# Side-chain swaps in a minibinder against bacterial thymidine kinase

The target was a bacterial thymidine kinase.

Target sequence: MSKLYFKYGCMNSSKSANLLMIRHNYEEQGFNILLLKPSIDDREGKSIIKSRIGIEAECIMVKPLDSIKDIFQKNPADIIMVDEAQFLTKDQVDELYDISFQNNVLCFGLLTDFQQRLFEGSQRLIELAESLQEIKTVCACGRRATMNVRFDEHGNVITRGEQVDIGGNDKYRAMCKYCYNNLTKK

Starting binder sequence: MTKAERYRRAIELAKELIEKYIKNYELDEDIDPDSEEGKREKAYFFAELLENVTDTFYDTLFN

This is the structural model for those sequences.
Amino acid sequence: MSKLYFKYGCMNSSKSANLLMIRHNYEEQGFNILLLKPSIDDREGKSIIKSRIGIEAECIMVKPLDSIKDIFQKNPADIIMVDEAQFLTKDQVDELYDISFQNNVLCFGLLTDFQQRLFEGSQRLIELAESLQEIKTVCACGRRATMNVRFDEHGNVITRGEQVDIGGNDKYRAMCKYCYNNLTKK
Amino acid sequence: MTKAERYRRAIELAKELIEKYIKNYELDEDIDPDSEEGKREKAYFFAELLENVTDTFYDTLFN
Repeated sequence: MSKLYFKYGCMNSSKSANLLMIRHNYEEQGFNILLLKPSIDDREGKSIIKSRIGIEAECIMVKPLDSIKDIFQKNPADIIMVDEAQFLTKDQVDELYDISFQNNVLCFGLLTDFQQRLFEGSQRLIELAESLQEIKTVCACGRRATMNVRFDEHGNVITRGEQVDIGGNDKYRAMCKYCYNNLTKK
Repeated sequence: MTKAERYRRAIELAKELIEKYIKNYELDEDIDPDSEEGKREKAYFFAELLENVTDTFYDTLFN
């Protein structure tokens, strides 16, 4: 039976590798995959999702005002996969939910931002997905990482600001709550 | 199939695919792959990948 899936985790390259390995397995079984990636800067066209294991795939960029149903009609497939699903709009998640009555929809993304607040797409996915799975990440200390920690280009931790840093040079690291607390000391 | 048998099949599939691509693994350019840091990062990456892909296969293919 077809479902809407949300597979959420911290920012790291293992998430993209997971997505691409699942896609590869579906394609080996003869399924056609529509691979989508939301654009946060109105970028159009096609792009490439890359992984640290050498698997790559072409994806279709989705702008905030684009209709996922229109894209699906123009690009029919057996399965839809979405990378960076936290950047989907509420309306786009609703469209994916409607599609999931007939086709499996696998969304991969972050849950919360660097301030521990939900992204719009992630919130709607939690509300509608029939399957919620954590993509597990290990903190440098060995504990389960649950936080996406933002650092500026000088290595200073950033704890407040805009949810998205378009065009910035900040870096992100997955951490457990204990390491984050120690780093930010209050 | 039992729940245990489904999970075992998911593990086997995940291992097969990971073994196919493990030699293509690339570290961040800033990390020496032969250093202790590089070895640790690789070990974490593949341990995470095996667990996560197994769970995804179990959830999507065998559940």

All structures and binding outcomes were computed, not measured.

## 1. Positions 25 and 44

Swapping Y to F at position 25 and Y to V at position 44 gave a better-ranking variant, which became the working design. In the binder's loop, F25 still lay against target R52 but lacked tyrosine's hydrogen bond to it. On helix 2, the smaller V44 only grazed target V138. Both old contacts appeared dispensable, although neither swap could be credited alone.

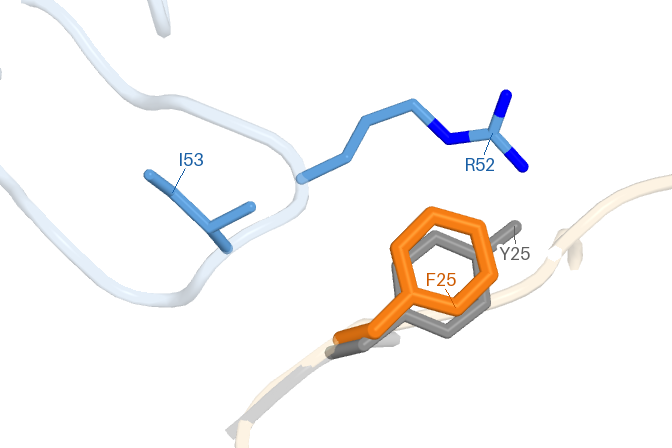
Y to F at position 25 near target R52 and I53, with the old side chain gray, the new one orange and target residues blue. Only one of the repeated predictions is pictured each time, with dashes for its possible hydrogen bonds; some don't hold up in repeat predictions, and the text doesn't count them.

## 2. Positions 40 and 53

With R to E at position 40 and V to I at position 53, the ranking was essentially unchanged, and the working design stood. Neither residue at 40 engaged the target consistently. Isoleucine met target N18 and M21 as valine had, while binder I18 lost target M21 and binder F57 lost target N25.

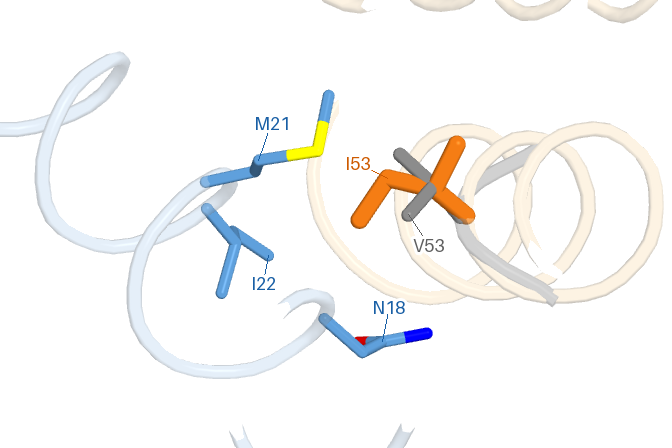
V to I at position 53, with target N18, M21 and I22.

## 3. Positions 25 and 52

F to W at position 25, combined with N to T at position 52, ranked worse. W25 stayed against target R52. Binder N52, on helix 2, had hydrogen-bonded to target S14 and the K136 backbone, and through its own backbone to N18 and Q133. Of these partners, threonine bonded only to N18. Binder E48 also lost target T137 and V138, losses that new contacts elsewhere apparently did not offset.

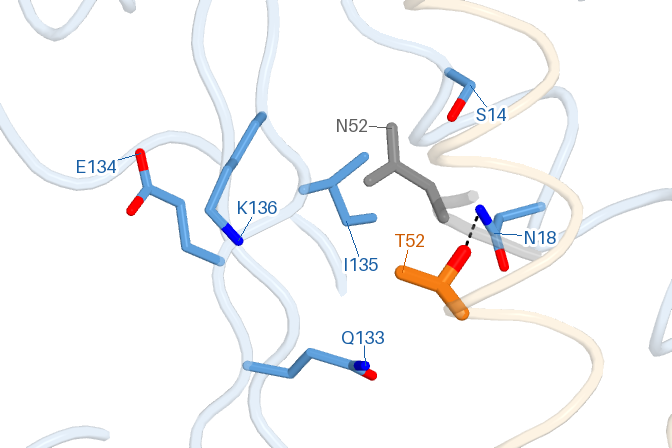
N to T at position 52, with target S14, N18 and Q133 through K136.

## 4. Positions 21 and 52

The variant carrying Y to F at position 21 and N to E at position 52 also ranked worse. F21 retained target I53 and I55 and added H24. E52 touched target I135 but made none of asparagine's hydrogen bonds, and binder D55 lost its salt bridge to target K136. Glutamate, longer and lacking a side-chain donor, was the likelier cause.

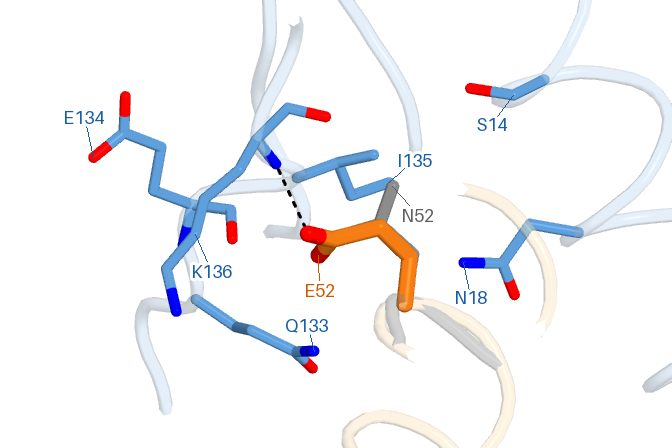
N to E at position 52, with target S14, N18 and Q133 through K136.

## 5. Positions 13 and 46

L to A at position 13 with F to L at position 46 ranked far worse. The complex could not be modelled reliably, leaving the new contacts unknown. Binder L13 had only brushed target N25, while F46 had rested against target I53. Shrinking both hydrophobic residues may have weakened the interface or the packing between the binder's helices.

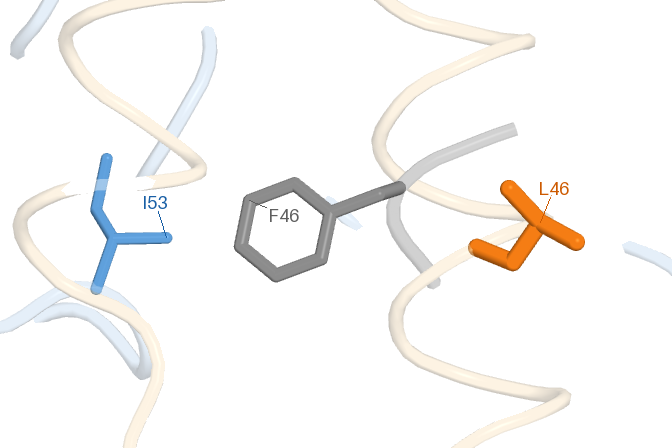
F to L at position 46 near target I53, with the variant overlaid on the earlier design's pose.

## 6. Position 48

On its own, E to Y at position 48 ranked worse. Glutamate on helix 2 had lain along target T137 and V138 and hydrogen-bonded to the V138 backbone. Tyrosine touched K136 and V138 without that bond, suggesting that a bulky ring suited this stretch of target loop poorly.

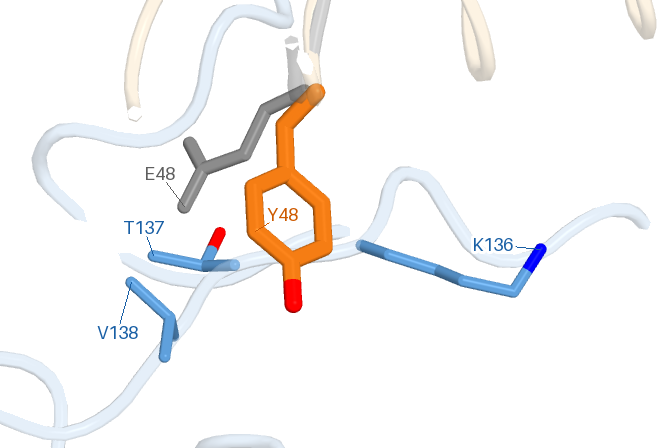
E to Y at position 48, with target K136, T137 and V138.

## 7. Position 57

A far worse ranking followed the single swap of F to R at position 57, and no dependable binding arrangement emerged. The phenylalanine, on helix 2, had covered target I22 and N25. Arginine probably placed a charge where a hydrophobic ring was needed.

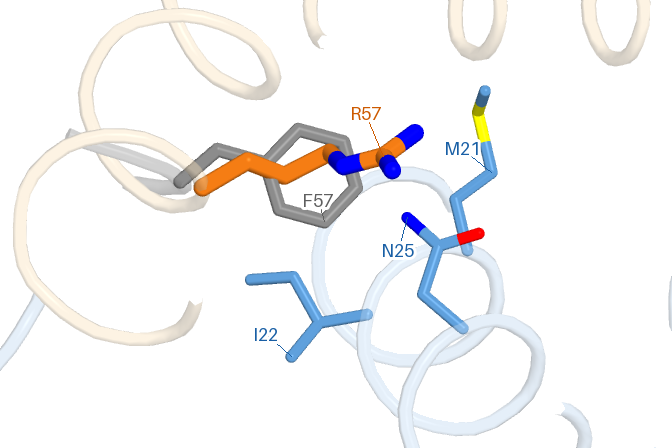
F to R at position 57, with target M21, I22 and N25.

## 8. Positions 51 and 59

E to Y at position 51 and D to N at position 59 together ranked about level with the working design, which was retained. Y51 replaced a salt bridge to target K136 with a hydrogen bond. N59 gave up aspartate's salt bridge to target K7 and hydrogen bond to S131. New hydrogen bonds, from binder D55 to target Q133 and binder T60 to target K7, may have compensated.

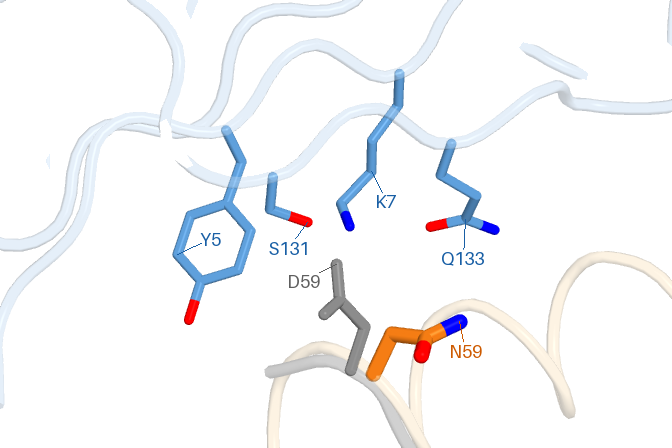
D to N at position 59, with target Y5, K7, S131 and Q133.

## 9. Positions 25 and 41

Pairing F to Y at position 25 with E to Y at position 41 left the ranking much the same, and neither swap was kept. Y25 only skimmed target R52 and I53. Unlike the glutamate before it, Y41 engaged the target steadily, hydrogen-bonding to the V138 backbone. Binder E48 lost its own bond there, so the new contact seemed to be an exchange.

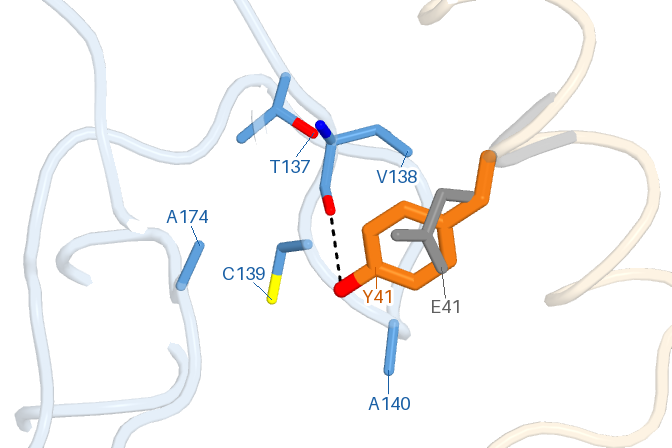
E to Y at position 41 near target T137 through A140 and A174, with the old binder overlaid on the new pose.

## 10. Position 25

F to H at position 25 ranked worse. Histidine left target R52 and made only glancing contact with I53 and G54, while neighboring binder E26 lost its backbone hydrogen bonds to R52. The smaller, more polar ring probably held the binder's loop less well against the target's.

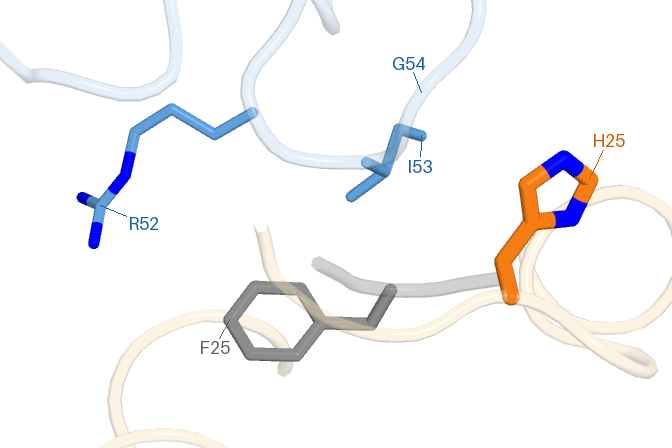
F to H at position 25, with target R52, I53 and G54.

## 11. Positions 48 and 55

The ranking hardly moved with E to T at position 48 and D to E at position 55, so the working design remained. T48 lost the bond to the target's V138 backbone, and E55 traded a salt bridge with target K136 for contact with Q133. The contacts did not explain this tolerance, but it suggested that tyrosine's earlier penalty at 48 involved more than a missing bond.

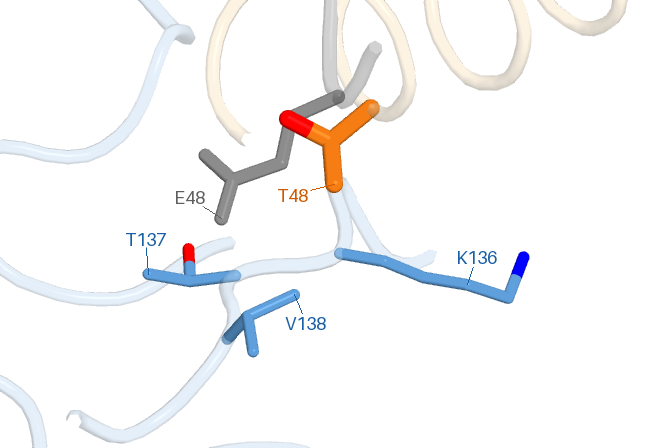
E to T at position 48, with target K136, T137 and V138.

## 12. Positions 25 and 59

F to L at position 25 plus D to F at position 59 ranked far worse. L25 still contacted target R52 and added I53. F59 lost the polar links to target K7 and S131 and scarcely reached Y5, while binder F46 lost target I53. Because asparagine had been tolerated at 59, hydrophobic bulk was a likelier problem than lost charge, though L25 may have contributed.

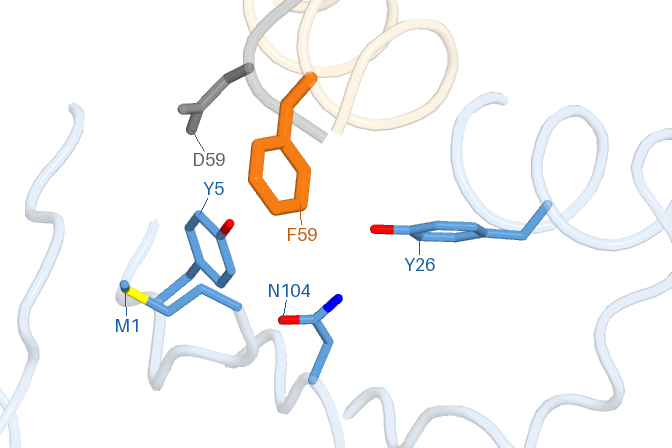
D to F at position 59, with target M1, Y5, Y26 and N104 and the old binder overlaid on the new pose.

## 13. Positions 21 and 60

Y to L at position 21 and T to V at position 60 ranked better, and both entered the working design. On helix 1, L21 contacted target M21 and H24, whereas tyrosine had lain on I53 and I55. Binder K23 and N24 gained backbone-to-backbone hydrogen bonds with target I53, perhaps using the vacated room. V60 kept target Y5 and L106 and added Y26, a largely nonpolar patch that plausibly favored a methyl over a hydroxyl. The swaps' contributions were not separated.

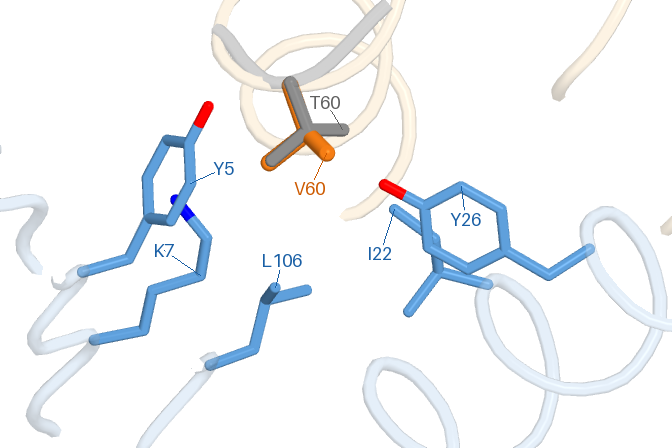
T to V at position 60, with target Y5, K7, I22, Y26 and L106.

## 14. Position 51

E to I at position 51 made no appreciable difference to the ranking and was not adopted. The salt bridge to target K136 disappeared, and isoleucine found no lasting partner. That bridge evidently added little to predicted binding.

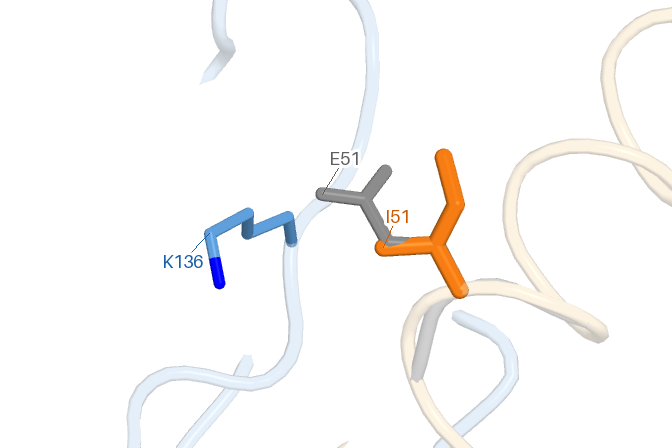
E to I at position 51, with target K136.

## 15. Position 27

With L to P at position 27, the variant ranked better and became the working design. Both residues only brushed target R52, but adjacent binder D28 gained a salt bridge to target R173. Proline restricts backbone rotation and may have shaped the loop to present that acidic side chain.

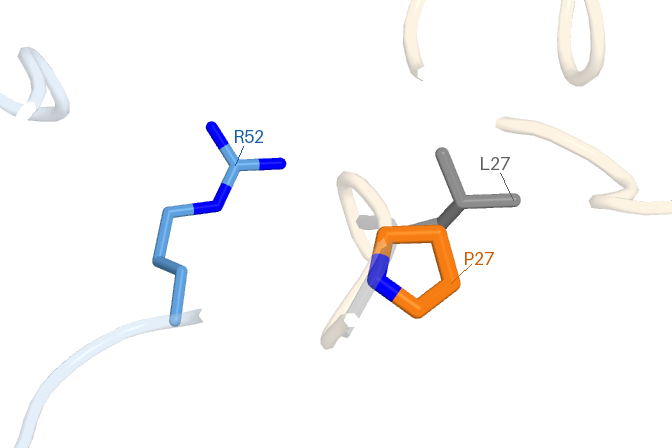
L to P at position 27, with target R52.

## 16. Positions 4 and 48

A to D at position 4 with E to D at position 48 ranked on a par with the working design and was not kept. Position 4, on helix 1, had no regular target partner in either form. The shorter D48 preserved the hydrogen bond to the target's V138 backbone but not the packing along T137 and V138. Binder N24 gained a bond to the target's G54 backbone.

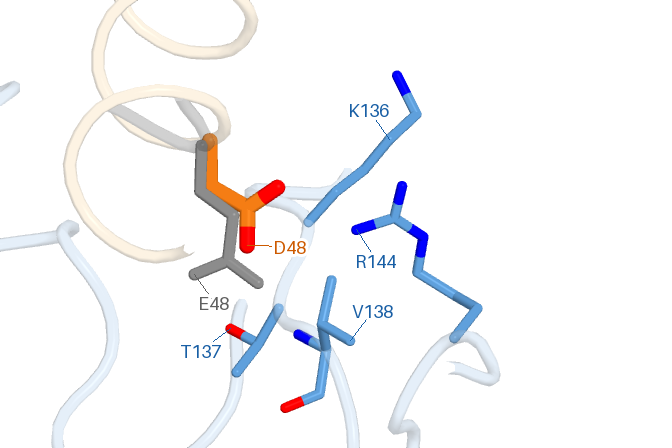
E to D at position 48, with target K136, T137, V138 and R144.

## The final design and what the target favored

The best design came from variant 15 and carried L21, F25, P27, V44 and V60. It ranked far better than the starting binder, and its interface was predicted with confidence.

Final binder sequence: MTKAERYRRAIELAKELIEKLIKNFEPDEDIDPDSEEGKREKAVFFAELLENVTDTFYDVLFN

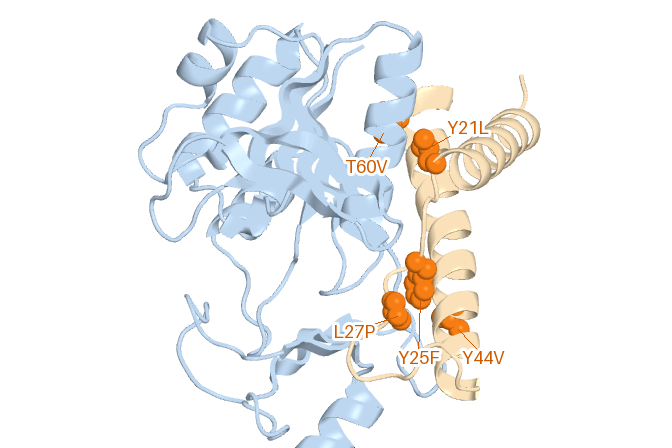
The final complex, with the target pale blue, the binder pale orange and side chains differing from the start as orange spheres.

Along binder helix 2, the predictions favored hydrophobic side chains: F57 against target M21 and I22, V60 against Y5, Y26 and L106, and F45, F46 and L49 around I53. Beside these, they favored compact polar residues, with N52 bonding to target S14 and the K136 backbone and D59, or possibly asparagine, near K7. Position 48 accepted glutamate, aspartate or threonine, and the charge at 51 was dispensable.

In the binder's loop, the predictions favored F25 against target R52, backbone pairing with R52 and I53, and proline at 27, with leucine at 21 just before the loop. Binder D28, E29 and D30 formed salt bridges with the target's basic K171 and R173 patch.

The clearest swaps to avoid were arginine at 57, tyrosine at 48 and histidine at 25. Replacing N52, placing phenylalanine at 59 and shrinking L13 and F46 were also disfavored, although that evidence came only from paired swaps.